# An antibody Fv against a yeast Arf-GAP domain

The surface covered by this antibody was mostly helical. It joined the N-terminal helix of the target, a central helical stretch bearing both charged and nonpolar side chains, and a short segment near the C terminus. The target was the Arf-GAP domain of ADP-ribosylation factor GTPase-activating protein effector protein 2 from Saccharomyces cerevisiae. All structures and binding outcomes described here were computed rather than measured.

Target sequence: KKALSALLRDPGNSHCADCKAQLHPRWASWSLGVFICIKCAGIHRSLGTHISKVKSVDLDTWKEEHLVKLIQFKNNLRANSYYEATLADELKQRKITDTSSLQNFIKNKYEYKKWIGDLSSIE

Starting design: VH: EVQLVESGGGLVQPGGSLRLSCAASGFDFDIYDMNWVRQAPGKGLEWVGQIRSKFLNYTTHYAESVKGRFTISRDDSKNSLYLQMNSLKTEDTAVYYCARGYTFDSISIDYWGQGTTVTVSS VL: DIVMTQTPLSLSVTPGQPASISCKSSQSLLNGYDIDQLNWVLQKPGQSPQRLIYEGDERSSGVPDRFSGSGSGTDFTLKISRVEAEDVGVYYCMQGLVGATFGQGTKLEIK

The two are predicted to dock like this:
Amino acid sequence: KKALSALLRDPGNSHCADCKAQLHPRWASWSLGVFICIKCAGIHRSLGTHISKVKSVDLDTWKEEHLVKLIQFKNNLRANSYYEATLADELKQRKITDTSSLQNFIKNKYEYKKWIGDLSSIE
Amino acid sequence: EVQLVESGGGLVQPGGSLRLSCAASGFDFDIYDMNWVRQAPGKGLEWVGQIRSKFLNYTTHYAESVKGRFTISRDDSKNSLYLQMNSLKTEDTAVYYCARGYTFDSISIDYWGQGTTVTVSS
Amino acid sequence: DIVMTQTPLSLSVTPGQPASISCKSSQSLLNGYDIDQLNWVLQKPGQSPQRLIYEGDERSSGVPDRFSGSGSGTDFTLKISRVEAEDVGVYYCMQGLVGATFGQGTKLEIK
């Protein structure tokens, strides 16, 4: 509770991890360790719980175990240094508004792990 | 069900070496920081050291009393934590606990194993 | 190094009565998020330690609500509103801000 509030105040969490909109996301994939907007959360749910387990900051009950990976990444910018490590730099900040494009991006990012890098490079 | 099972304890002479293991199950081992905590006979708890998760590059930290003599390592593929103890002293005699945690600007320990006993005596 | 001082070191309590344990640190345990990095740990006779309280006042899962933590900065208190026989053991406070340091322990007994 206190930790979740502290994480959300981090400037690196001002944007959705996936669509890149500056909307101060109020959902999270606690299994992947990222904060996401409600639209991306819906897409995460369509991937299945073996890929992503999603909770609302406002509506769901949070246990300590749900915070650990979010804590270990510290913020979405650090998490994306891992998940989007090999994604072209110009695309890392590109807002994605088209739903079909967003679905494909999220699937490539987490199910196919298309851009995942080496965790030793996270800083 | 979270389980942490330590092994490798025993009797060793001063100056000797010993390697402890901790087998973890029931949780996603690679996202957690892991700690060793010890307790000398009839005494309180003493933190020995920590190895961070892979997300923090497996960095290690040690209590001053063991620095330079003890090395913590982990193998995420085997869900295992290790403590290599060199140049052992009689004051290292203790029960050694494997302890799971995370670090949110500071160390938190949320689960403890059963312990394994190390006795250092001539 | 941060020094953790517990008082009392021993406590004998009639079942059903309250108990209170004090923990003082040599420096503030507030982190950069203004969250106290103070934990309370119980070691029952013959058992491994178990965490009771984290972040100064948050109960761990499965810990009865008769246990409560309070205080901030350098002064912390663990309270048991009504002591039960199963509460016997040694209670430790732990700071996690700079490495980890335990207090000396407080032994709780039933009289």

Residues are numbered sequentially along each chain, with binder residues marked VH or VL. In the starting model, VH F104 lay against target A3, A6, L7 and I71, and VH Y102 against target E64, V68 and I71. CDR-H1 and CDR-H2 surrounded target Q72, while VL mainly met target K2 and E64. Each variant was made from, and compared with, the best design so far, called the working design.

## The surroundings of target E64 and Q72

With VH S108->T, VH D110->S and VL V98->E, the antibody was predicted to bind the target more tightly. VH D110, in CDR-H3, had placed a negative charge near target E64, whereas serine only grazed that residue. VH T108 kept the marginal contact of its predecessor, and VL position 98, in CDR-L3, had no stable contact with either side chain. Elsewhere, VH R52 gained a hydrogen bond to target Q72 and VH L56 settled against it, while VH F55 left target L119. Relief of charge repulsion was a plausible cause, although no mutation was tested alone. This variant became the working design.

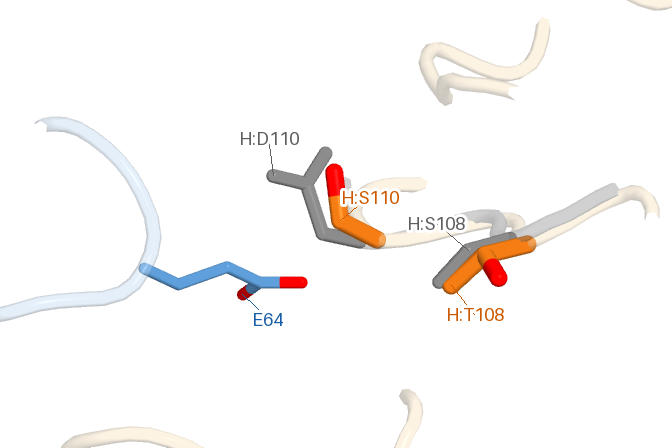
VH D110->S and VH S108->T beside target E64, with old side chains in gray, new ones in orange and the target residue in blue. Throughout, dashed lines are the polar contacts of just the one model drawn; the text follows the consensus of the predictions, so the two can differ.

In the modelled complex, combining VH S53->N with VL Y54->R was a strongly affinity-reducing change. VH S53, in CDR-H2, had hydrogen-bonded to target Q72, and the framework residue VL Y54 had rested against target E64. The variant could not be placed on the target with confidence, so its contacts offered no explanation and the two effects could not be separated. Both mutations were set aside.

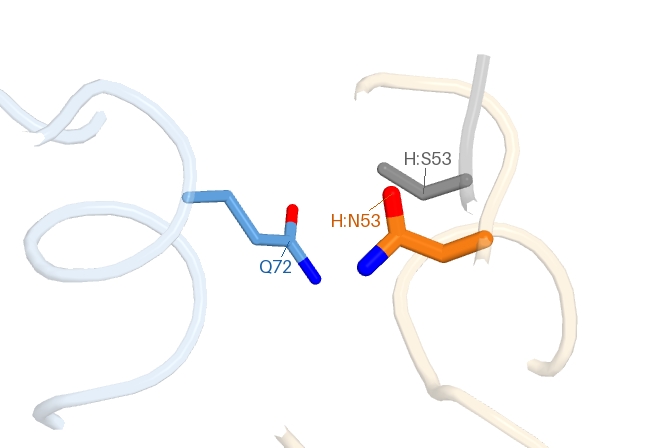
VH S53->N shown with target Q72.

Upon VH N57->R, the complex was predicted to form about as readily as before. The asparagine, in CDR-H2, had only brushed target L119 and I122. Arginine hydrogen-bonded to the backbone of target L119, S120 and I122, but VH R52 and VH L56 lost their contacts with target Q72. These gains and losses may have cancelled, and the working design was unchanged.

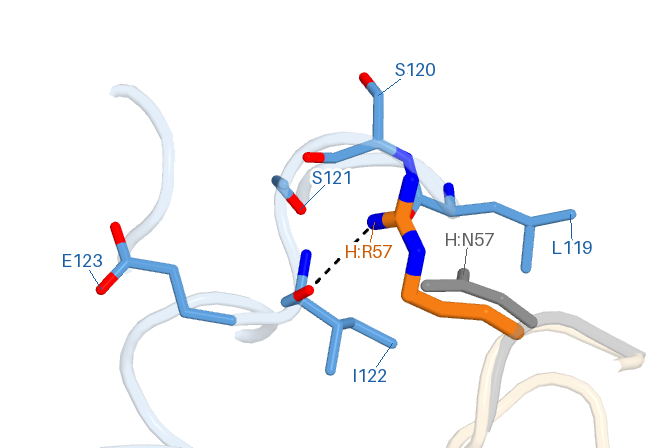
VH N57->R beside target residues L119 to E123.

According to the model, the combination of VH I31->S, VH D33->S and VH L56->W likely diminished binding by a wide margin. In CDR-H1, VH S31 kept the backbone hydrogen bond to target Q72 but exchanged packing against target V68 and K69 for a hydrogen bond to that lysine. VH S33 lost the aspartate's bond to target Q72, and VH W56 scarcely reached it. VH D28 gained a salt bridge to target K69, VH F55 shifted its contacts, and VH R52 released target Q72. The shorter CDR-H1 side chains may have removed both nonpolar cover and a useful hydrogen-bond acceptor. The variant was not kept.

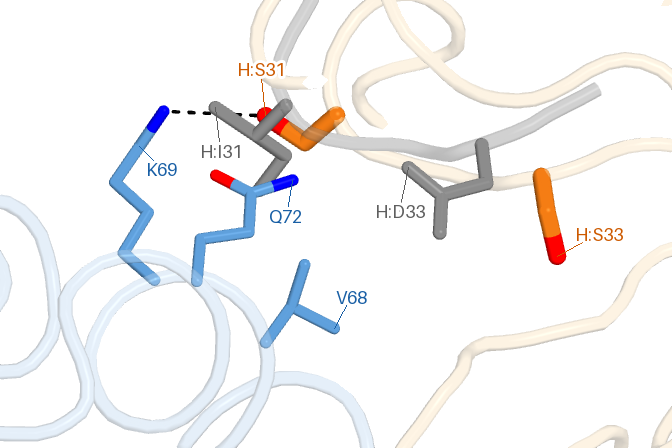
VH I31->S and VH D33->S with target V68, K69 and Q72.

Introducing VH S53->N with VH N57->G gave a decline in predicted binding. VH N53 still hydrogen-bonded to target Q72, but VH D33, R52 and L56 all lost contact with it. VH G57 remained peripheral, and new contacts from VH F55 to target L119 and from VH D105 to target K74 did not compensate. Both variants carrying VH N53 had fared poorly, suggesting that the larger side chain disturbed the groups around the glutamine, although neither isolated it. The working design stood.

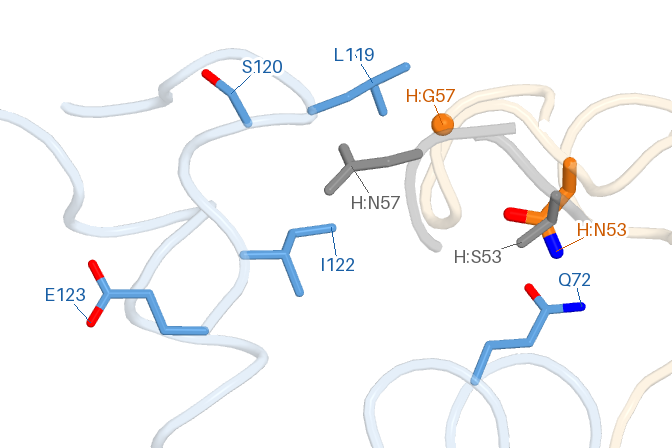
VH N57->G and VH S53->N with target Q72, L119, S120, I122 and E123.

## CDR-H3 and CDR-L1

Given VH F104->W, the variant was expected to fall far short of the working design in binding the target. Phenylalanine had contacted target A3, L7 and I71, and tryptophan reached these and target A6 as well. However, VH I31 lost its packing against target K69, and VH R52 and L56 withdrew from target Q72, while VH F55 regained target L119. The contacts did not fully explain so large a loss, but the bulkier indole may have fitted this nonpolar patch poorly. Phenylalanine was retained.

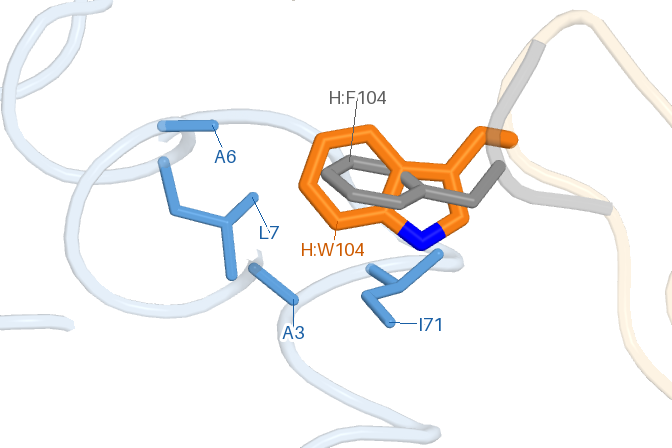
VH F104->W against target A3, A6, L7 and I71.

With VH S106->G and VL G32->E, the antibody was predicted to bind slightly more tightly. Neither position, in CDR-H3 and CDR-L1 respectively, made a lasting target contact before or after. VH F104 gained contact with target A6 and VH F55 with target L119, so the effect may have been an indirect adjustment of the loops. Both mutations entered the working design.

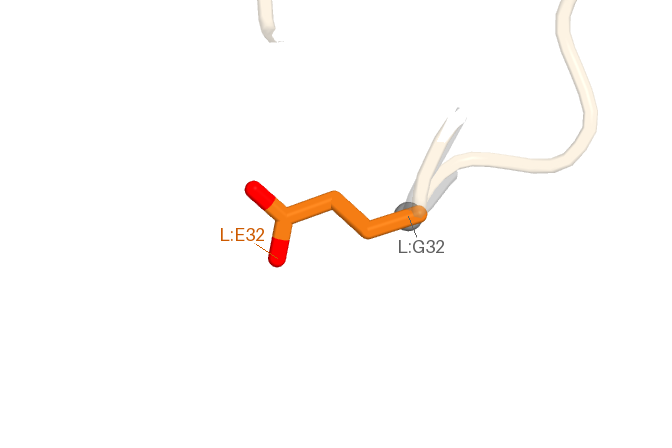
VL G32->E, with no target residue close enough to be drawn.

In the modelled complex, VH D105->G was an affinity-enhancing change. Neither aspartate nor glycine held a stable contact with the target, and the other contacts were unchanged, leaving the gain unexplained. Glycine may have eased the backbone conformation next to VH F104, or the removal of a charge may have helped. The mutation was carried forward.

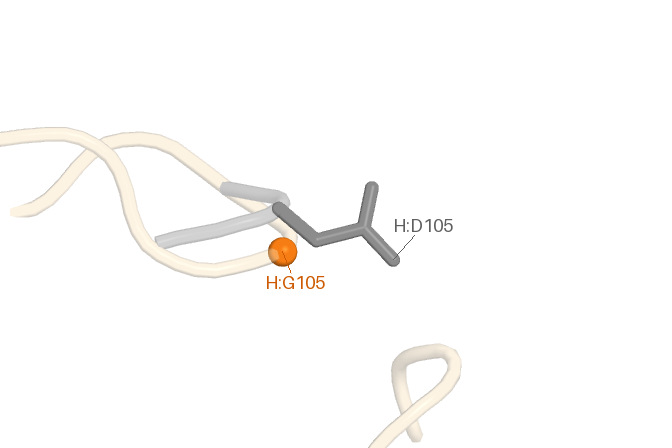
VH D105->G, with no target residue near enough to be shown.

## CDR-H2 and the rim of the interface

Upon VH N57->R, VL Y33->F and VL E58->D, the complex was predicted to form about as readily as with the working design. The arginine again bonded to the backbone of target L119, S120 and I122, and VH R52 again released target Q72. VL F33 lay against target A6 as tyrosine had, suggesting that the ring sufficed. In CDR-L2, VL D58 replaced packing against target K2 with salt bridges to target K1 and K2. Such peripheral pairs compete with water, which may have limited their value. None of the mutations was adopted.

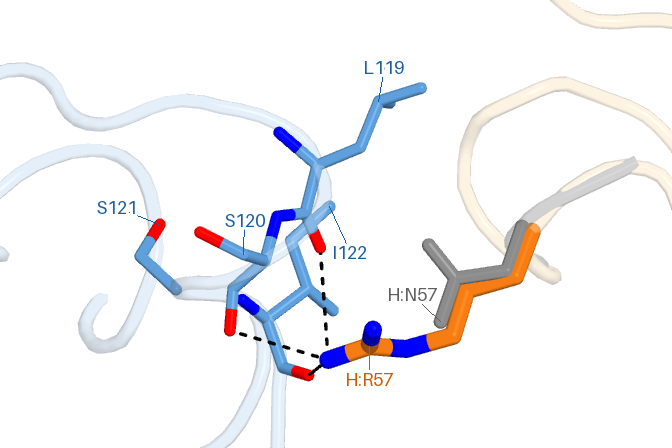
VH N57->R beside target L119, S120, S121 and I122.

According to the model, VH Y32->H with VH L56->T likely had little effect on binding. Histidine preserved the tyrosine's contact with target V68, whereas threonine no longer reached target Q72. VH I31, R52 and Y102 each lost a contact, and VL E55 gained packing against target K2. The site evidently tolerated these shifts, but the working design was kept.

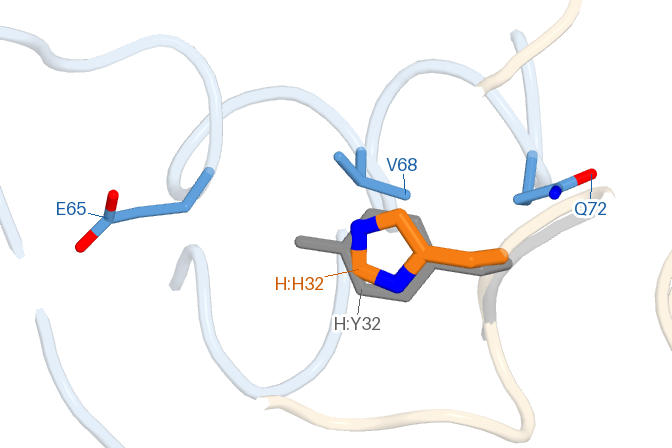
VH Y32->H with target E65, V68 and Q72.

Introducing VH L56->W alone gave no appreciable shift in predicted binding. Where leucine had simply rested against target Q72, tryptophan hydrogen-bonded to its side chain and backbone and lay against target R78. VL Y54 and E58 gained contacts with target K1, while VH R52 lost its hydrogen bond. The mutation was not kept. Its neutrality pointed to the CDR-H1 serines as the likelier cause of the earlier large loss, although the background and the tryptophan's contacts differed.

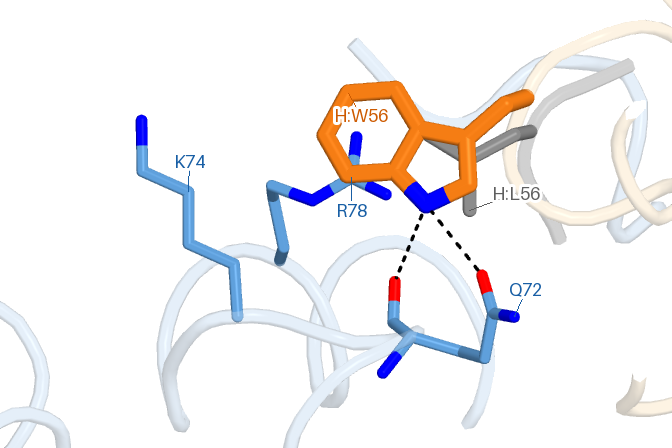
VH L56->W with target Q72, K74 and R78.

Given VH N57->R, VH S110->N and VL Y33->F, the variant was expected to roughly equal the working design in binding. Arginine bonded to the backbone of target S120 and I122, and VL F33 stayed on target A6. VH R52 lost its bond, and VL contacts shifted along the target's N terminus. VH N110 contacted target E64 more fully than serine had, without evident penalty, consistent with charge rather than size having been the drawback of the original aspartate. The working design was unchanged.

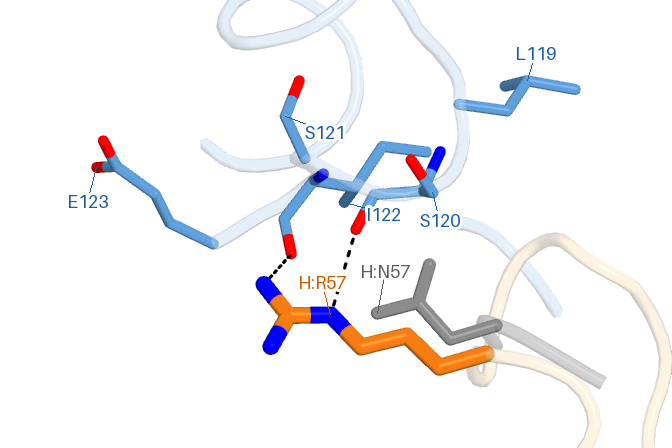
VH N57->R alongside target L119, S120, S121, I122 and E123.

With VH N57->V and VH T103->M, the antibody was predicted to bind much like the working design. Valine turned a glancing contact into packing against target S120. Methionine, in CDR-H3, only skimmed target I71 and Q72, much as threonine had skimmed target I71. The added nonpolar surface was probably too little buried to matter, and neither mutation was retained.

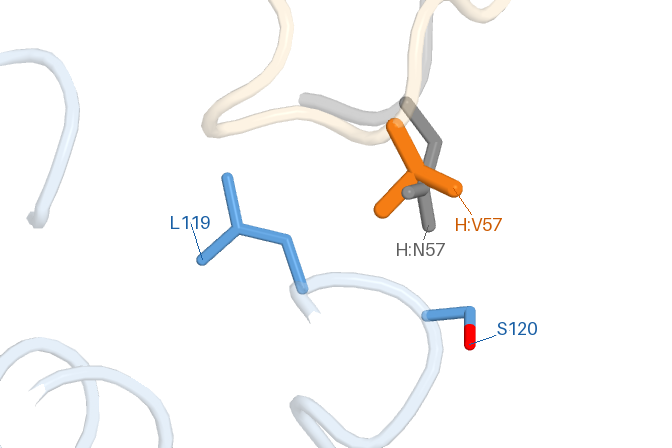
VH N57->V beside target L119 and S120.

In the modelled complex, combining VH R52->Q, VH L56->D and VL E58->D was an affinity-neutral change. VH Q52 lost the hydrogen bond to target Q72, and VH D56 exchanged packing there for a salt bridge to target K74. VL D58 only brushed target K1 and K2 this time. VL Y54 gained a bond to target K1, while VH I31 and Y102 lost some packing. The result again suggested that the VH R52 bond was dispensable or readily offset. The working design stood.

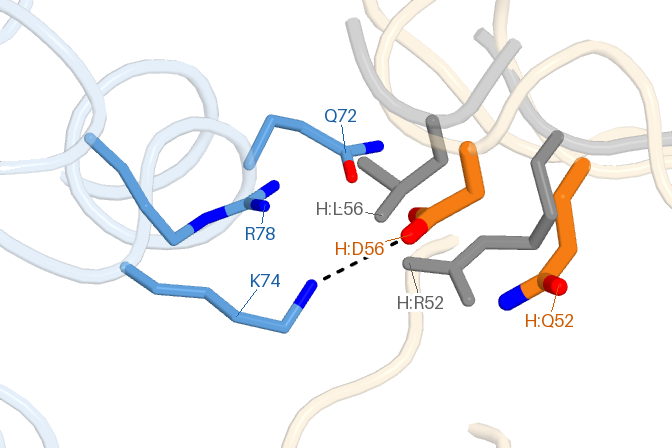
VH L56->D and VH R52->Q with target Q72, K74 and R78.

## The interface as a whole

The best design carried VH D105->G, S106->G, S108->T and D110->S, together with VL G32->E and V98->E. Its interface was modelled with confidence, and its predicted binding was far better than that of the starting design.

Final design: VH: EVQLVESGGGLVQPGGSLRLSCAASGFDFDIYDMNWVRQAPGKGLEWVGQIRSKFLNYTTHYAESVKGRFTISRDDSKNSLYLQMNSLKTEDTAVYYCARGYTFGGITISYWGQGTTVTVSS VL: DIVMTQTPLSLSVTPGQPASISCKSSQSLLNEYDIDQLNWVLQKPGQSPQRLIYEGDERSSGVPDRFSGSGSGTDFTLKISRVEAEDVGVYYCMQGLEGATFGQGTKLEIK

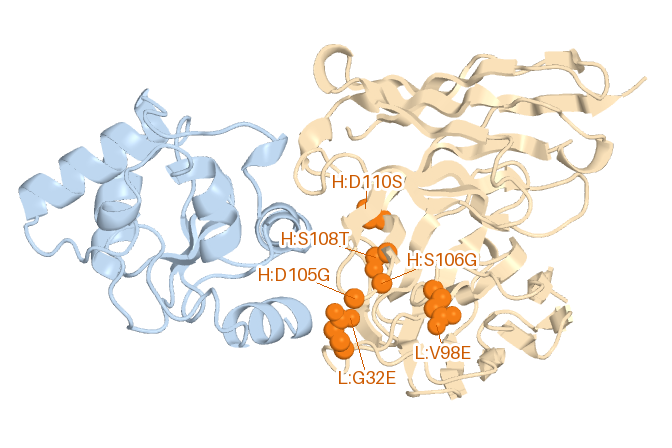
The final complex, with the target in pale blue, the binder in pale orange and side chains that differ from the start as orange spheres.

The predictions favored a binder with an aromatic center: phenylalanine at VH 104 on target A3, A6, L7 and I71, flanked by VH Y102 across target E64, V68 and I71. They also favored keeping nonpolar VH I31 over target V68 and K69, with VH D33 and the small VH S53 hydrogen-bonding to target Q72. VH F55 against target K69 and F73, and salt bridges from VL R51 to target E64 and VL D57 to target K2, completed the interface, although these residues, like VH Y102, were never varied.

Around this center, the predictions favored glycine at VH 105 and, less certainly, an uncharged side chain at VH 110. They argued against tryptophan at VH 104 and against the combinations that shortened VH 31 and 33 or enlarged VH 53. Extra hydrogen bonds and salt bridges from VH 56, VH 57 and VL 58 brought no predicted gain.